Designing a small helical binder for an HPt domain

The site posed a problem of mixed chemistry: a binder had to cover exposed aromatic and aliphatic side chains while accommodating the arginines, histidines and aspartate beside them. The target was an HPt domain-containing protein from Woeseia oceani, and the starting design was an 88-residue minibinder. All structures and binding outcomes here were computed, and none was measured in an assay.

Target sequence: MDHSQENYAERHGRVPGSMSAMTTVDIADPFARQLMARYLSHRQQDLIEMRRAVANDDFDTIKLTGHNMHGSGSAYGLDRISELGAGLETAAIRQDRQAISGLIDDLERFVRELSIA

Starting binder: PTFYQKVLMEVINFLEGGGKESQDAVRHVADAIELAEEYLKNNPEIPEEERQEIKKLLKRFKEYVENPEGIEELLEYAKEELKKAEAQ

Computed backbone of the complex, before any changes:
Amino acid sequence: MDHSQENYAERHGRVPGSMSAMTTVDIADPFARQLMARYLSHRQQDLIEMRRAVANDDFDTIKLTGHNMHGSGSAYGLDRISELGAGLETAAIRQDRQAISGLIDDLERFVRELSIA
Amino acid sequence: PTFYQKVLMEVINFLEGGGKESQDAVRHVADAIELAEEYLKNNPEIPEEERQEIKKLLKRFKEYVENPEGIEELLEYAKEELKKAEAQ
């Protein structure tokens, strides 16, 4: 038996890149759940405002919105929103439109997938 | 925890979790007020003592929302109220 030979099937399992599992937040308490829903609706308003801002090269709006998200996301247990906020603030300071657009898309995806859960 | 305690816990957790310095602090407290008012409306059978306790809390929260200064005083108030409620 050749101990150096790798198992071909084990190395060629499922193709990476399948859609990841939805971000799931288990909130049993109805009050906390309603508060999170209100918080997420404010982020949907932010998405609208930021898409307009980037189209108009209004980096100040992106910077301020990102700063606010950075301060509030983790307070709701949504560290990803704080990470996206910090990224938006940094990208706005650099006036990096491509980075801003990618982060806006990431935020939209996160909010959409969490809202379904 | 009672509904009163849940309201206090959510506000404390948000403010201590980094929310104190953002526009979201006022929004969070305003949302908590609205949801708690809906609770009072939808639960007419709750004991009168609990109803009055919640109304007093919401009056204090409304004072903050209408003049959003003294966020640290609001946080301290909420912590003291939670401590008292847990001791009962």

The binder presented two helices to the target. Each round changed the best design so far and was judged against it.

Round 1 combined D31F and L35K in the binder's second helix. D31 had formed a salt bridge with target R38 and a hydrogen bond with target H42, while L35 lay against target F31, Q34, L35 and R38. I'd call the pair a heavy loser for predicted binding. No reliable pose emerged, so neither new contacts nor individual blame could be assigned.

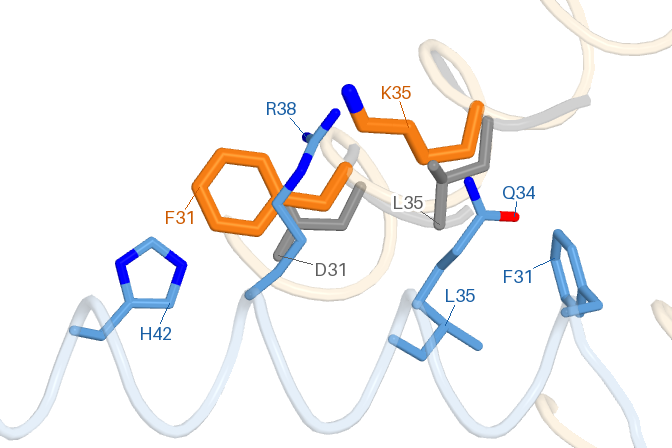
L35K and D31F laid onto the earlier pose near target F31, Q34, L35, R38 and H42, with old side chains gray, new ones orange and target residues blue. These views use one predicted model apiece and draw its polar contacts as dashes; some don't hold up in repeat predictions, and the text doesn't count them.

Round 2 tried L35Y alone, replacing the leucine nestled among target F31, Q34, L35 and R38. Carrying it, the binder was predicted to be much weaker. Again the complex could not be modelled with confidence. The space that suited leucine may have been too tight for a rigid aromatic ring.

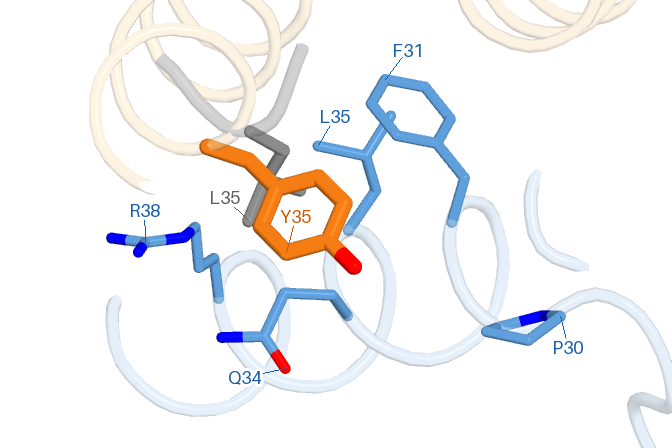
L35Y with target P30, F31, Q34, L35 and R38.

Round 3 made R27Q, also in the second helix. The arginine had rested on target H42, near the like charge of target R43. The entry for predicted binding read essentially no change, and R27 stayed. Glutamine kept the H42 contact without the repulsion, but binder D31 lost its salt bridge and binder H28 left target L35. Gains and losses may have cancelled.

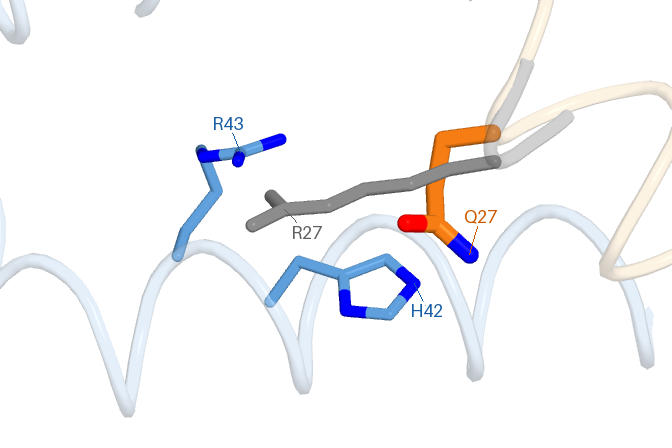
R27Q with target H42 and R43.

Round 4 paired F14L with L35E. F14, in the first helix, had covered target S72, A75 and Y76, and L35 had sat beside target F31. The variant behaved as a badly compromised binder in the prediction. L14 reached only target Y76. E35 bonded to target Q34 and R38 but left F31, and binder D24 lost its links to target R43 and S72. New polar bonds apparently could not replace the lost packing.

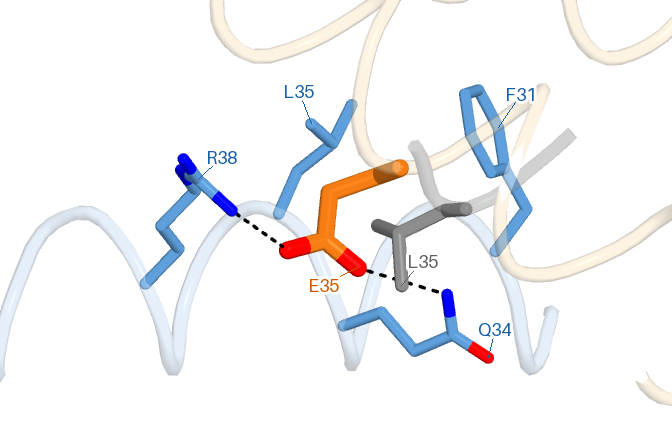
L35E with target F31, Q34, L35 and R38.

Round 5 combined E10V and L35Q. E10, in the first helix, had lain on target F31, A32 and L35 near the like-charged target D29, and binder L35 shared that nonpolar patch. I'd call this a large predicted loss. V10 touched target F31 and L35, and Q35 kept all of leucine's neighbours, but binder D24 left target S72. Placing an amide against nonpolar surface may have been costly, though neither change was isolated.

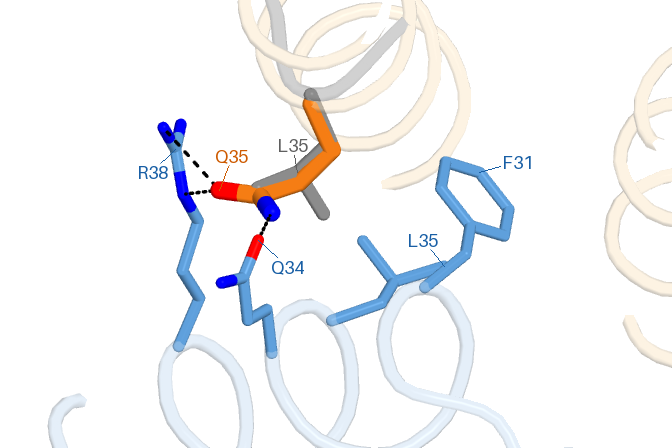
L35Q with target F31, Q34, L35 and R38, the old binder laid onto the new pose.

Round 6 made V7Y and R27N. V7 had touched target F31 from the first helix, and R27 had leaned on target H42. With both changes, the binder was expected to be far weaker. Y7 still met F31, but N27 only grazed H42, and the salt bridges from binder K6 to target D29 and binder D31 to target R38 disappeared. Either tyrosine's bulk or asparagine's short reach could have unsettled the fit.

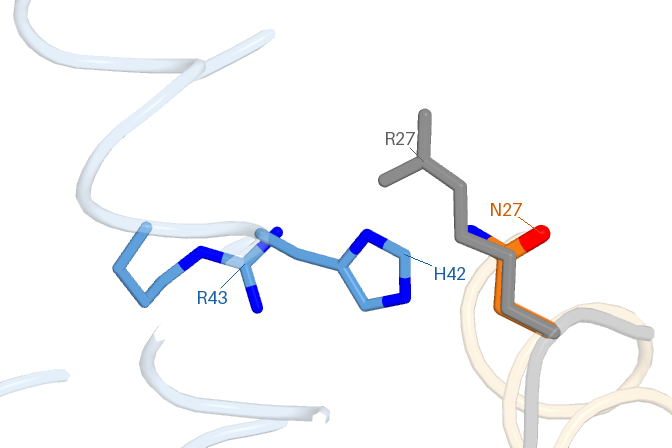
R27N with target H42 and R43.

Round 7 joined E10D to D31Y. E10 had packed against target F31, A32 and L35, and D31 had bonded to target R38 and H42. The computed result was a severe regression. With no trustworthy pose, I could only suspect the shorter reach at position 10, the lost charge at 31, or both.

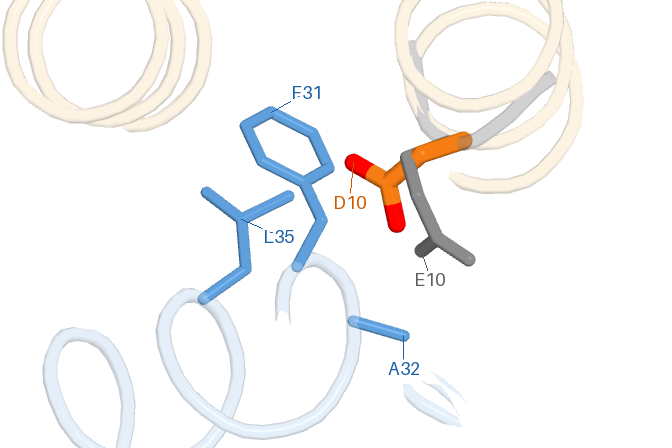
E10D laid onto the earlier pose, with target F31, A32 and L35.

Round 8 tested E21Y in a binder loop, where the glutamate had made no lasting contact with the target. The variant behaved as an improved binder in the model and became the best design so far. Tyrosine made no lasting contact either, so the interface did not explain the gain. An effect on the loop's shape or charge was possible.

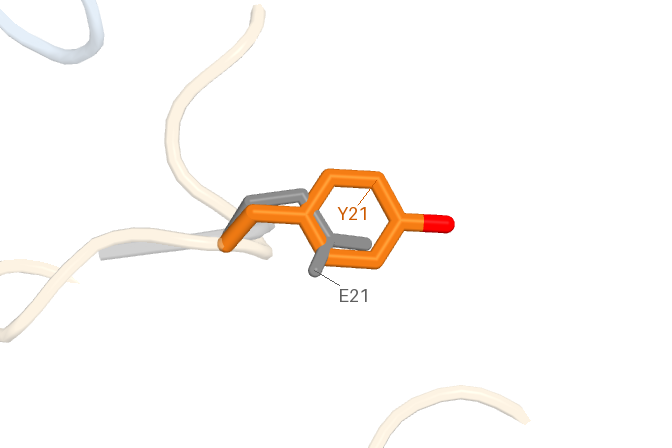
E21Y, with no target residue close enough to be drawn.

Round 9 repeated E10V and L35Q, now with Y21 in place. Binder E10 and L35 had both packed on target F31 and L35, and E10 had also hydrogen-bonded to target H12. I'd again call the pair a heavy loser for predicted binding. V10 reached target V25, and binder M9 and N13 met target T23, but binder D24 once more left target S72. Extra contacts evidently did not compensate.

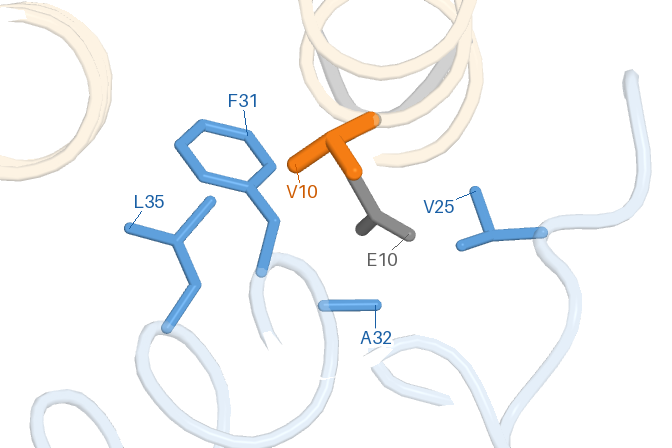
E10V with target V25, F31, A32 and L35, the old binder laid onto the new pose.

Round 10 isolated D31F, removing the aspartate that bonded to target R38 and H42. Carrying it, the binder was predicted to be far weaker. The ring lay against target L35, R38, Y39 and H42, but binder D24 lost its salt bridge and binder F14 and H28 each lost some packing. This basic spot seemed to prefer a small acid to a ring that disturbed its neighbours.

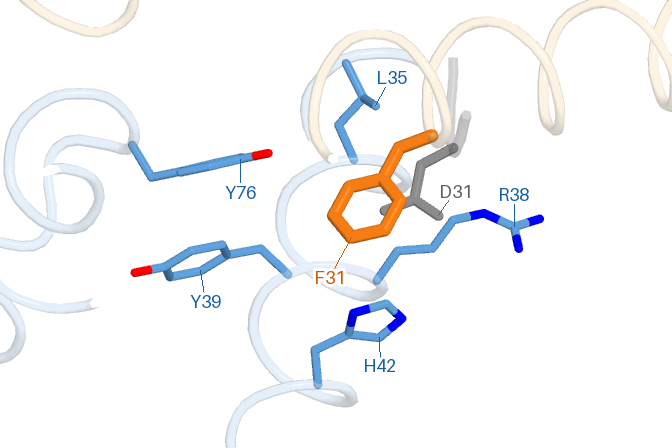
D31F with target L35, R38, Y39, H42 and Y76.

Round 11 combined S22R and R27L. Binder S22 had hydrogen-bonded to target N68, and R27 had rested on target H42. The entry was a plain regression in predicted binding. Neither new residue held a contact, and although binder Y21 reached target H67, binder H28 lost its packing on target Y76. Giving up the original contacts probably outweighed that addition.

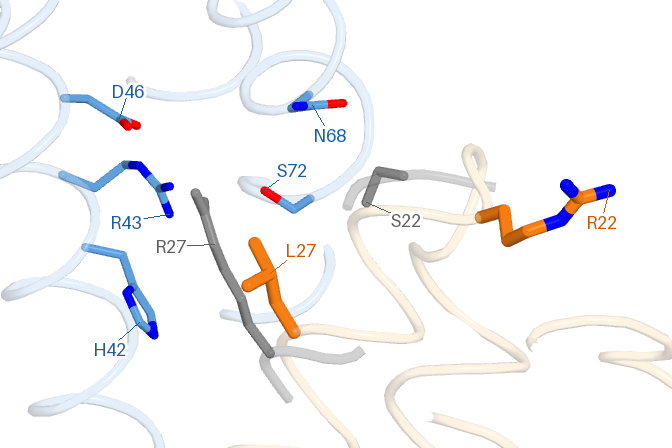
R27L and S22R with target H42, R43, D46, N68 and S72.

Round 12 made F3V and R27M. F3, at the start of the first helix, had packed against target F31, and R27 against target H42. The modelled variant behaved as a severely compromised binder. Methionine preserved the H42 contact, but valine fell out of touch with the target and binder D31 lost its salt bridge. Since R27Q had lost that bridge without evident harm, I suspected the missing aromatic contact, without proof.

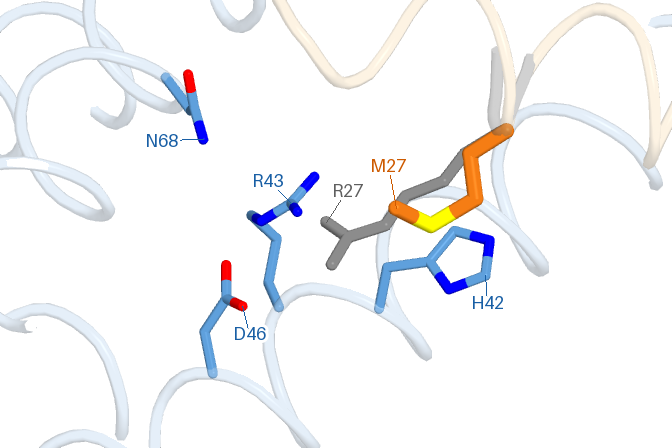
R27M with target H42, R43, D46 and N68.

Round 13 paired D24L with L35V. D24, early in the second helix, had formed a salt bridge with target R43 and hydrogen bonds with target N68 and S72, while L35 had packed by target F31 and L35. I'd call the pair a major predicted loss. L24 merely brushed target G71 and S72, and V35 no longer reached target L35. Losing a polar network and shortening a packing residue could both have contributed.

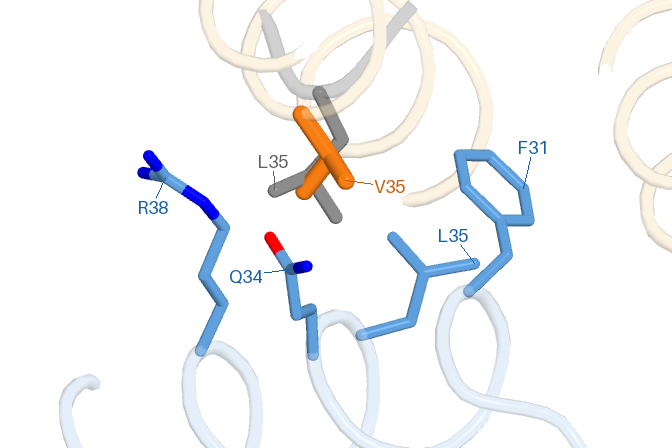
L35V with target F31, Q34, L35 and R38.

Round 14 tried E38W farther along the second helix, where the glutamate by then only skimmed target Q34 and R38. With tryptophan, the binder was expected to be much weaker. The ring found no stable partner. Losing a negative charge near R38 may have mattered, but such faint contacts hardly explained the size of the drop.

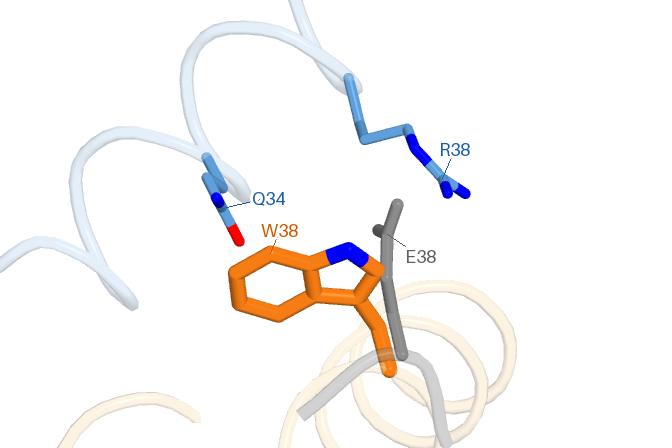
E38W with target Q34 and R38.

Round 15 made A36N, at a second-helix alanine in marginal contact with target F31. The computed entry was a steep regression. Asparagine stayed just as marginal, while binder F14, H28 and D31 lost interactions with target S72, L35 and R38, respectively. A larger, polar side chain with less taste for helices may have disturbed how the binder sat.

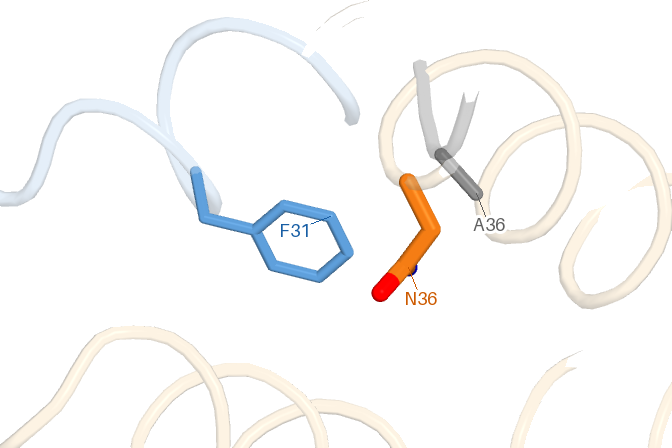
A36N with target F31.

Round 16 combined N13Q and Y64F. N13, in the first helix, had grazed target R11 and H12, and Y64, in the third, had no steady contact with the target. The variant behaved as an improved binder in the prediction, and both changes were kept. Q13 packed on target Y8, F64 stayed out of contact, and binder H28 lost its packing on target Y76. Glutamine's longer reach or an effect of F64 within the binder could have been responsible.

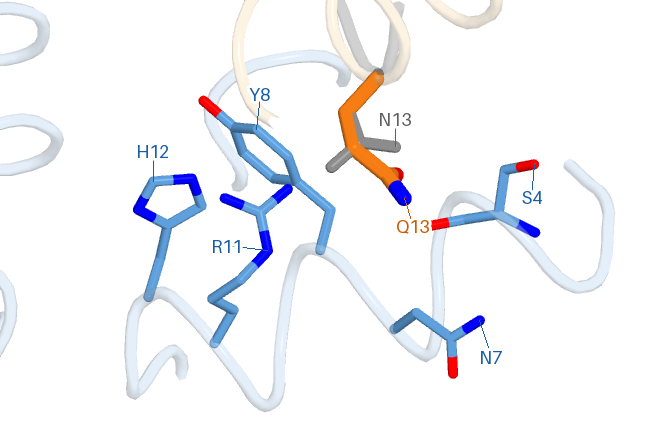
N13Q with target S4, N7, Y8, R11 and H12.

Round 17 made D24G and R27M. D24 had bonded to target R43, N68 and S72, and R27 had lain on target H42. I'd call this a heavy loser for predicted binding. The pose shifted, both new residues made only glancing contacts, and the salt bridge to target R38 passed from binder D31 to E38. Losing the aspartate's bonds was a plausible cause, though methionine could have shared the blame.

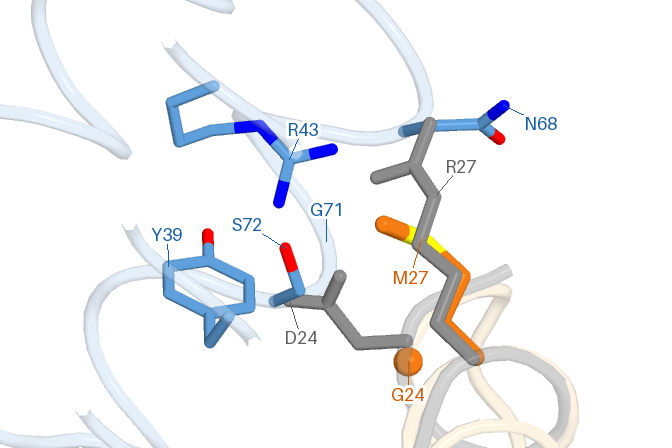
D24G and R27M with target Y39, R43, N68, G71 and S72, the old binder laid onto the new pose.

Round 18 tested K6I in the first helix, where lysine had packed against target D29 and formed a salt bridge with it. Carrying isoleucine, the binder was predicted to be weaker. I6 touched target D29 and F31, but the added packing apparently did not repay the lost charge pair.

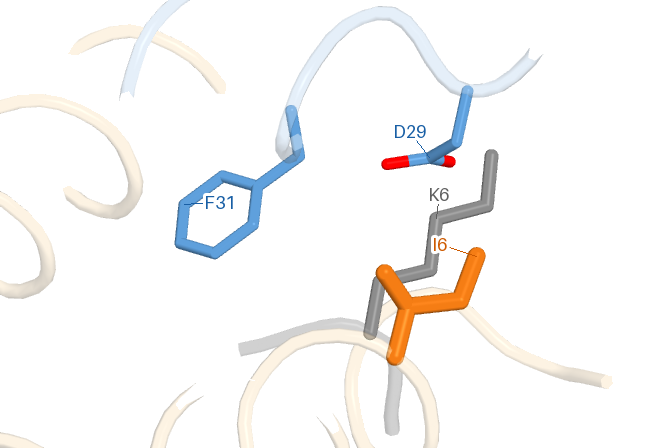
K6I with target D29 and F31.

The best design overall came from round 16 and carried E21Y, N13Q and Y64F. It had a confidently modelled interface and was predicted to bind better than the start.

Final binder: PTFYQKVLMEVIQFLEGGGKYSQDAVRHVADAIELAEEYLKNNPEIPEEERQEIKKLLKRFKEFVENPEGIEELLEYAKEELKKAEAQ

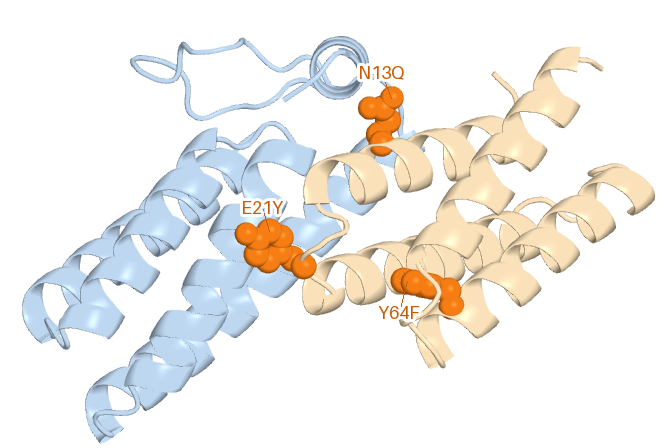
The final complex, with the target pale blue, the binder pale orange and side chains that differ from the start as orange spheres.

The predictions favored nonpolar cover for target F31 and L35, supplied by binder F3, V7, L35 and the stem of E10, with binder F14 over target A75 and Y76. Every variant that replaced leucine 35 fared far worse, although only tyrosine was tried alone. Around this packing, they favored complementary charges: binder K6 for target D29, D24 for target R43 and its polar neighbours N68 and S72, and D31 and E34 for target R38. Binder H28 added a hydrogen bond to target Y76, and position 27 accepted arginine or glutamine. The support for K6 and D31 came from single changes, whereas that for F3, V7, E10, F14 and D24 came from paired ones.

The predictions argued against trading those charges for hydrophobic side chains, placing aromatic rings at binder positions 31, 35 or 38, or putting asparagine in place of A36. They favored leaving the central contacts intact and exploring the margins, with tyrosine at 21 and with glutamine at 13 alongside phenylalanine at 64.